# Nanobody substitutions against an Mth938-like protein

The target was the Mth938-like domain-containing protein from Candidatus Mesenet.

Target sequence: MDITPIISDNKKIIDGYKEWCFIINNEEYKGSVIVFPERVVLFPELDINNMDHLLRFLNVETEVILVGTGAMHISPHLSVIDHIRKQSLSFEFMSTGAACRTYNVLLSEGRYVIAILMAI

Starting nanobody, numbered sequentially along the chain: QVQLVESGGGSVQAGGSLRLSCAASGTLSNIYALGWFRQAPGKEREGVAALSTDDGRTYYADSVKGRFTVSLDNAKNTVYLQMNSLKPEDTALYYCAASDWFAPNLLSERIVDYWGQGTQVTVSA

The predicted pose of the binder on its target:
Amino acid sequence: MDITPIISDNKKIIDGYKEWCFIINNEEYKGSVIVFPERVVLFPELDINNMDHLLRFLNVETEVILVGTGAMHISPHLSVIDHIRKQSLSFEFMSTGAACRTYNVLLSEGRYVIAILMAI
Amino acid sequence: QVQLVESGGGSVQAGGSLRLSCAASGTLSNIYALGWFRQAPGKEREGVAALSTDDGRTYYADSVKGRFTVSLDNAKNTVYLQMNSLKPEDTALYYCAASDWFAPNLLSERIVDYWGQGTQVTVSA
């Protein structure tokens, strides 16, 4: 699909965040979320050390997966890192604020990006 | 509630300088962004300069970068906009703004929770 002449106004843009909350396209979400270009999933039980949580919504078109680890950057357990490495998965771990900024940039470049965001 | 009171507006010749002040009062502990927006006649309101109270990072619209400086005096709870090398295009009503959200784009009014009354800046050729 050529998205250059049509940038969907349905694309999910992260407007802001604060303790236990995100605003995405002027809609408030209380808790951790998974943000796709086309939808947002509330996931309050999100655990970055649970590979099933990280992989639950992944699809073959995903180019980059950003993981916001909360107020500060936190590396997941080594078992998660090893699994990611062995499967050649493109996960990038960073603070939730950095993930929000990076998601919006990548989305504006036309990339299919997913943001898995722990609330801060 | 947060109250924002601007001052320092006025008329100046092109090339001149002005310093705007915004005194913030009320419940400020959850204010994570402070900044300035402006609205010229017949134009949409646009972000000018902002700062993050968390890390002190500053953001500027391209049209003012290098000429304007935003700063915060924590002791006085006052945010300033130093405007140098003013141009007629800078003529606008300038609003102080505050937000209790962290934002990827601090110059977006989507996350603004509190507005001041505005102070007029007029730059003559």

All structures and binding effects here were computed, and none was tested experimentally.

## The CDR3 loop

Round 1 put alanine in place of the binder's Asp100 and methionine in place of Trp101. The variant showed poorer predicted binding than the starting design and was dropped. Asp100 had formed a salt bridge with target Lys18, while Trp101 had lain across target Gly16, Tyr17, Lys18, Cys21, Phe22, Ile23 and Glu28, all in strands. The variant could not be placed reliably, and losing either the charge or the broad ring may have been responsible.

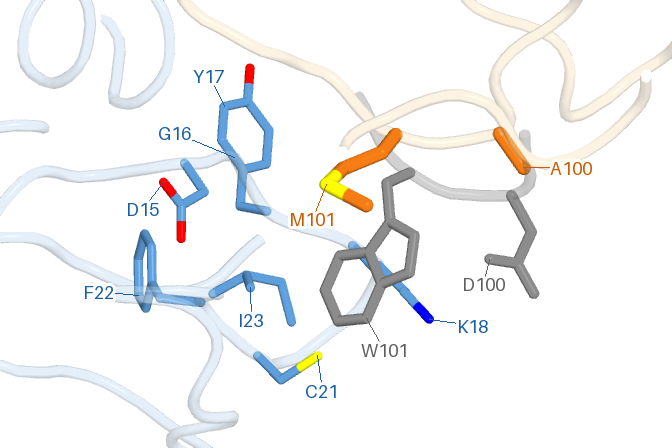
Methionine in place of Trp101 and alanine in place of Asp100, with old side chains gray, new ones orange and target residues, including Tyr17 and Lys18, blue. Dashes in these pictures mark polar contacts in a single prediction; the description keeps to bonds found in a majority of the models.

Round 2 tried arginine in place of Phe102 and leucine in place of Pro104. With these, the binder was predicted to bind more tightly, and both were kept. Arg102 preserved the packing and backbone hydrogen bond with target Tyr17 but gave up target Ile120. Pro104 had touched only the target's helical Cys100 and Arg101; leucine also reached target Ile14 through Tyr17 and made a backbone hydrogen bond with Asp15. Unlike proline, leucine has a backbone NH to donate, which may have helped. A close approach between the positive charges of binder Arg57 and target Arg101 also disappeared.

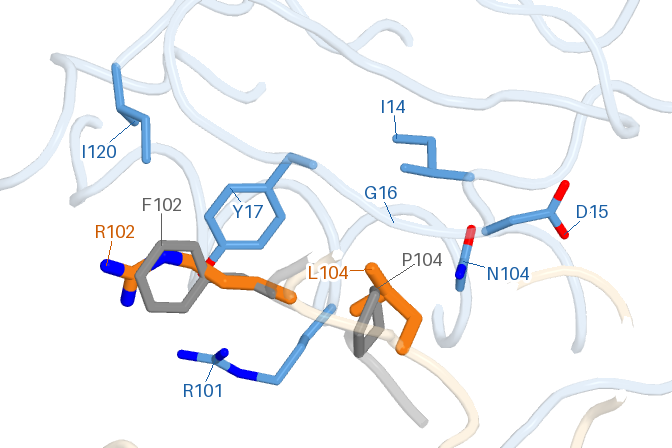
Leucine in place of Pro104 and arginine in place of Phe102, with target Asp15, Tyr17, Arg101 and Ile120.

Round 3 put phenylalanine in place of Trp101 and glutamine in place of Leu104. Predicted affinity fell sharply against the best design so far, and no dependable pose emerged. The smaller ring probably covered less of the target's strands, while polar glutamine may have suited leucine's site poorly.

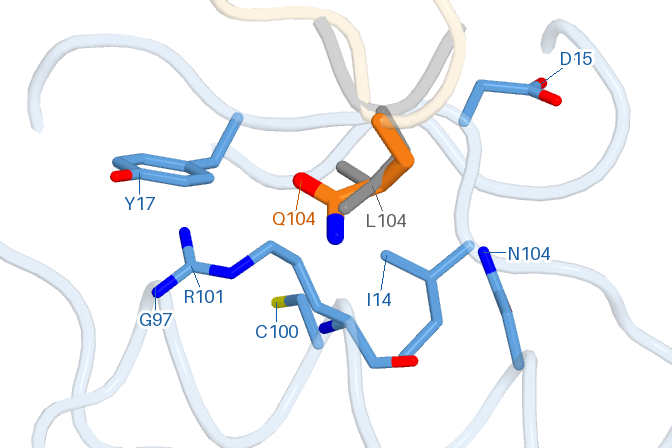
Glutamine in place of Leu104, near target Ile14, Tyr17 and Cys100.

Round 4 used glycine in place of Leu104 and aspartate in place of Ile111. This variant showed much poorer predicted binding. Both original residues had rested against target Asp15, and the new arrangement was uncertain. Glycine offered no side chain for packing, and the added aspartate may have repelled Asp15.

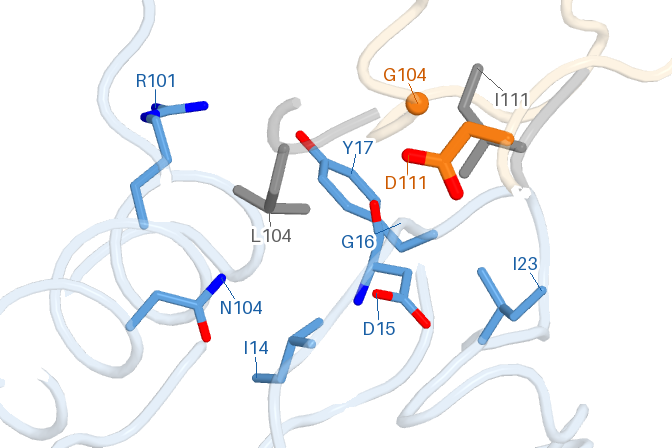
Glycine in place of Leu104 and aspartate in place of Ile111, overlaid on the earlier design's pose beside target Asp15, Tyr17 and Ile23.

Round 5 introduced valine in place of Ala103 and proline in place of Asn105. The binder was then expected to bind far more loosely. Ala103 had grazed target Asp15 and Gly16, and Asn105 had packed against and hydrogen-bonded to target Thr4. With no trustworthy pose, a plausible reading was that branched valine or rigid proline distorted the loop around Leu104.

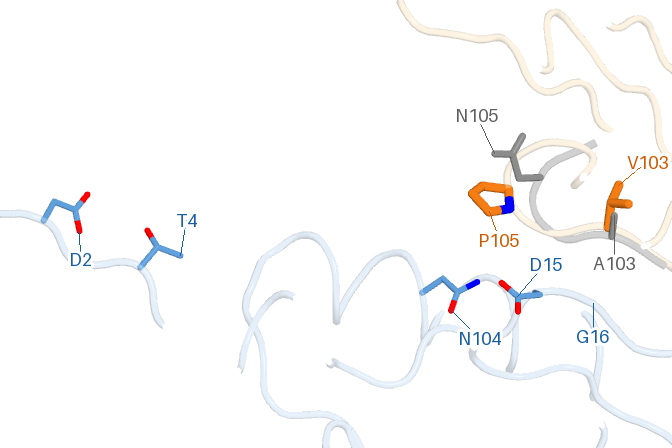
Proline in place of Asn105 and valine in place of Ala103, with target Thr4, Asp15 and Gly16.

Round 6 placed asparagine in place of Leu106 and leucine in place of Arg110. Computed affinity was reduced. Position 106 had no lasting target contact with either side chain. Arg110 had packed against target Asp15 and formed a salt bridge with it, whereas leucine did neither, making that loss the likelier cause.

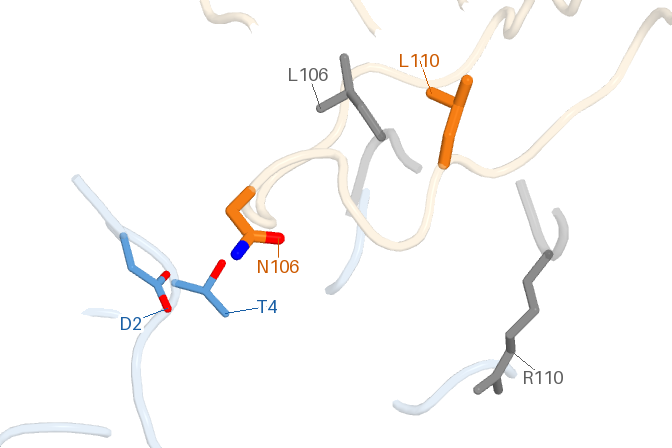
Leucine in place of Arg110 and asparagine in place of Leu106, with the old binder overlaid on the new pose and target Asp2 and Thr4 shown.

Round 7 put glutamate in place of both Asp100 and Arg102. The variant showed poorer modelled binding. Glu100 kept the salt bridge to target Lys18, and Glu102 kept both interactions with target Tyr17, so the contacts did not explain the decline. Reversing the charge at 102, in the vicinity of target Glu19, was one possible cause.

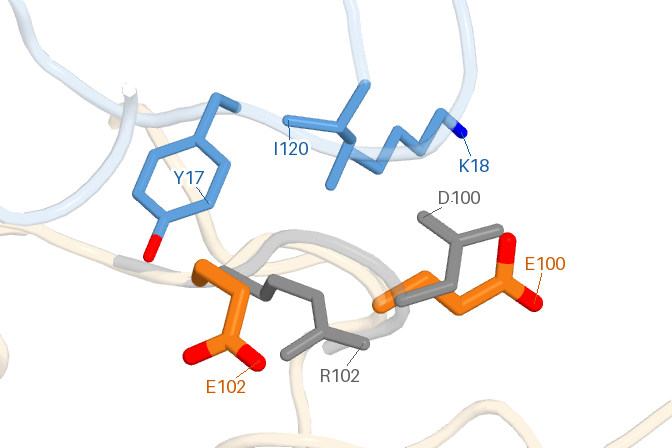
Glutamate in place of both Arg102 and Asp100, with target Tyr17, Lys18 and Ile120.

## CDR1 and CDR2 alongside CDR3

Round 8 combined arginine in place of Tyr59, in CDR2, with glutamate in place of Leu104. The binder was predicted to hold the target much more loosely, leaving round 2's as the best design so far. Tyr59 had made no persistent contact, and the variant's placement was unreliable. Suspicion fell mainly on putting a negative charge into leucine's site beside target Asp15.

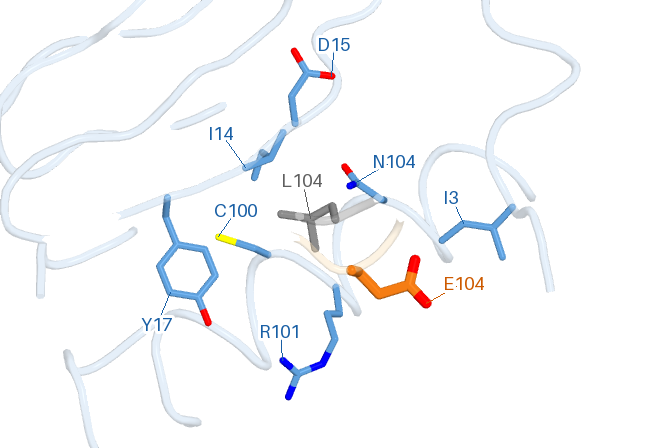
Glutamate in place of Leu104, near target Ile14, Asp15 and Arg101.

Round 9 tried lysine in place of Tyr32, in CDR1, and glutamate in place of Asp54, in CDR2. Predicted affinity improved, and both substitutions were carried forward. Neither position touched the target consistently before or after, so direct contacts left the gain unexplained.

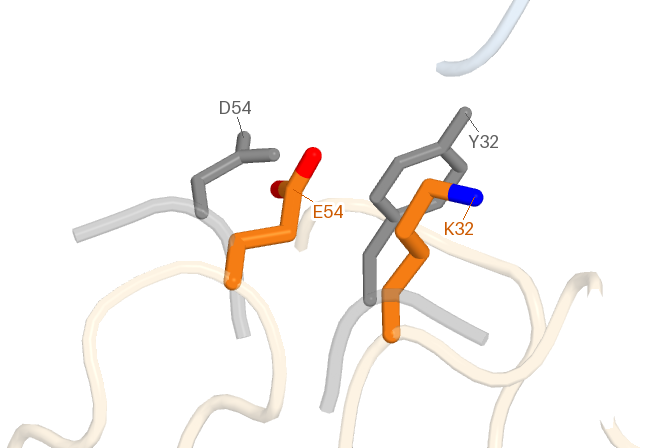
Lysine in place of Tyr32 and glutamate in place of Asp54, with no target residue near enough to draw.

## CDR3 against the target's strands and helix

Round 10 put tyrosine in place of Trp101 and arginine in place of Ala103. The variant showed far poorer predicted binding and had no well-defined pose. Tyrosine may have failed to match tryptophan's reach across the strands, or arginine may have been too bulky where alanine had just brushed target Asp15 and Gly16.

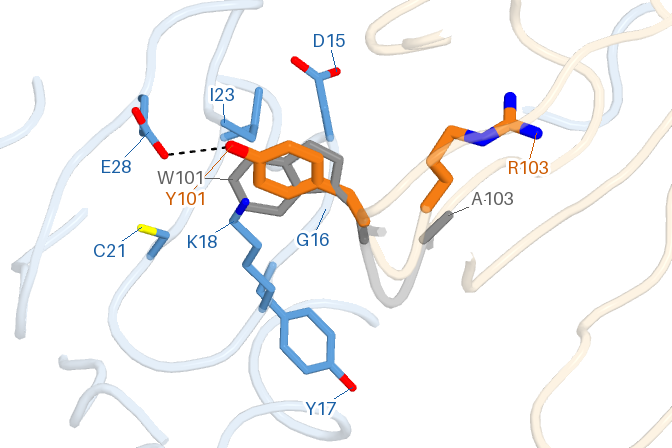
Tyrosine in place of Trp101 and arginine in place of Ala103, with target Asp15, Gly16 and Ile23.

Round 11 used glutamine in place of Trp101 and serine in place of Arg110. With these, the binder was expected to bind much more weakly. Its position on the target was uncertain, but the substitutions removed both the ring that covered the strands and the charge that paired with target Asp15, and either could have mattered.

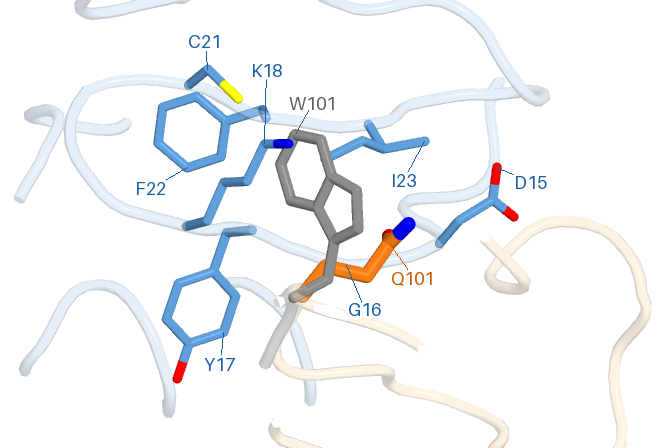
Glutamine in place of Trp101, near target Lys18, Cys21 and Ile23.

Round 12 introduced glycine in place of Asp100 and glutamate in place of Leu104. Modelled affinity was greatly reduced. By then Asp100 only grazed target Lys18, as did glycine. Glu104, however, retained just the packing against target Arg101, losing leucine's other contacts and the backbone hydrogen bond to target Asp15. This suggested that a free backbone NH was not enough without a suitable side chain to seat it.

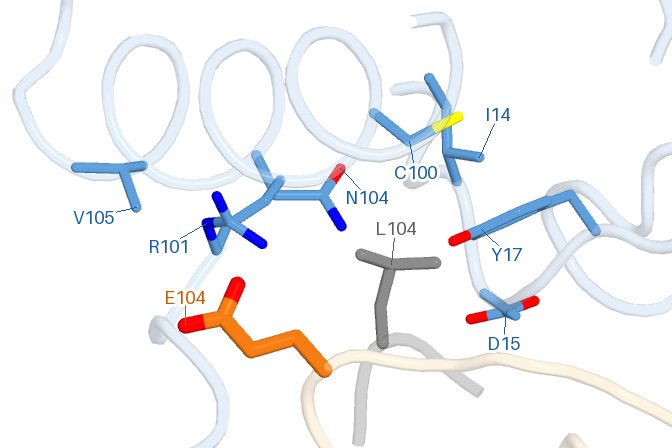
Glutamate in place of Leu104, with target Asp15, Cys100 and Arg101.

Round 13 paired glutamate in place of Asp100 with serine in place of Asp113. The variant showed better predicted binding and replaced round 9's as the best design so far. Glu100 restored the salt bridge to target Lys18, perhaps through its longer reach, while Trp101 lost contact with target Gly16. Position 113 made no stable contact either way. Glu100 had also appeared in round 7's decline, so its benefit may have depended on context, or removing the charge at 113 may have contributed.

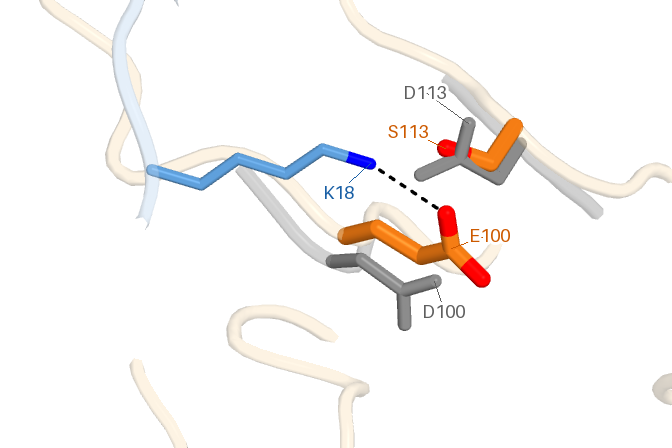
Glutamate in place of Asp100 and serine in place of Asp113, with target Lys18.

Round 14 put proline in place of Leu106 and valine in place of Ile111. The binder was predicted to bind more tightly, and both were retained. Position 106 still lacked a consistent contact, and valine rested on target Asp15 as isoleucine had. Elsewhere, binder Lys32 now packed against target Lys18 and formed a salt bridge with target Glu19. A subtle reshaping of CDR3 may have brought CDR1 closer.

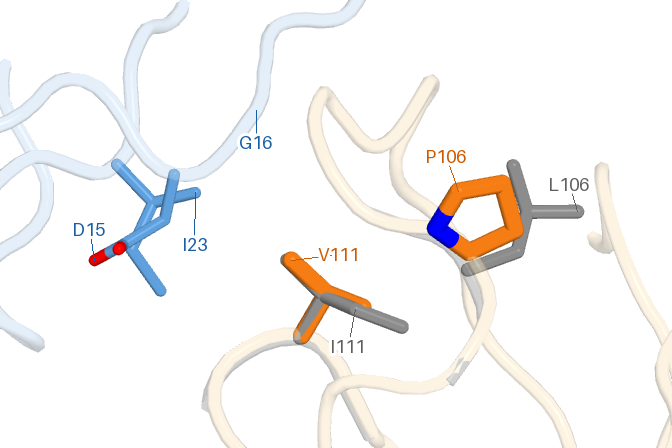
Valine in place of Ile111 and proline in place of Leu106, with target Asp15, Gly16 and Ile23.

Round 15 tried lysine in place of Ala103 and histidine in place of Leu104. Predicted affinity dropped steeply, and neither was kept. No credible pose was found. Lysine may have crowded target Asp15 and Gly16, while the more polar histidine may not have reproduced leucine's packing between strand and helix.

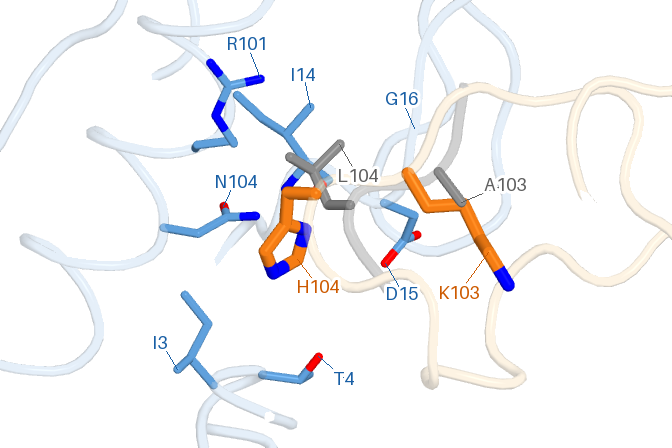
Histidine in place of Leu104 and lysine in place of Ala103, near target Ile14, Asp15 and Arg101.

## The whole interface

The best design overall came from round 14 and carried the substitutions of rounds 2, 9, 13 and 14. It was predicted to bind far better than the start, with a confidently modelled interface that also included a salt bridge from binder Arg102 to target Glu19.

Final sequence: QVQLVESGGGSVQAGGSLRLSCAASGTLSNIKALGWFRQAPGKEREGVAALSTEDGRTYYADSVKGRFTVSLDNAKNTVYLQMNSLKPEDTALYYCAASEWRALNPLSERVVSYWGQGTQVTVSA

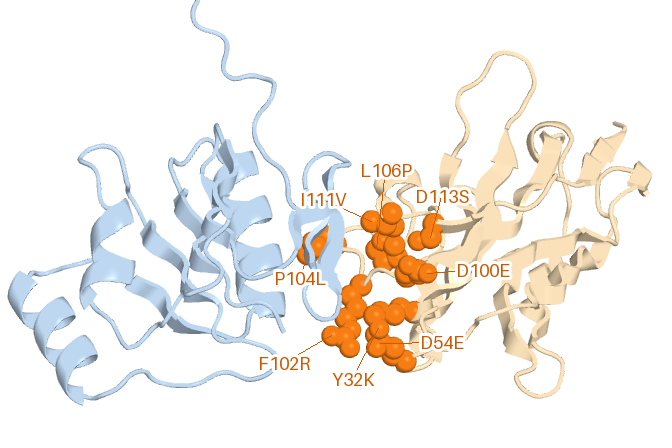
The final complex, with the target pale blue, the binder pale orange and side chains that differ from the start as orange spheres.

The predictions favored two hydrophobic anchors on the binder: tryptophan at 101, spread across the target's strands, and leucine at 104, reaching from strand to helix. Backbone hydrogen bonds tied binder positions 102 and 104 to target Tyr17 and Asp15. Around these, the preferred charges were complementary: binder Glu100 for target Lys18, binder Lys32 and Arg102 for target Glu19, and binder Arg110 for target Asp15. The better designs also kept a small residue at 103 and an aliphatic one at 111.

The predictions disfavored variants with smaller side chains at 101, glycine or polar residues at 104, extra bulk at 103, proline at 105, acids at 102 or 111, or no positive charge at 110. Because every round changed two residues, each of these preferences remained an inference from paired substitutions.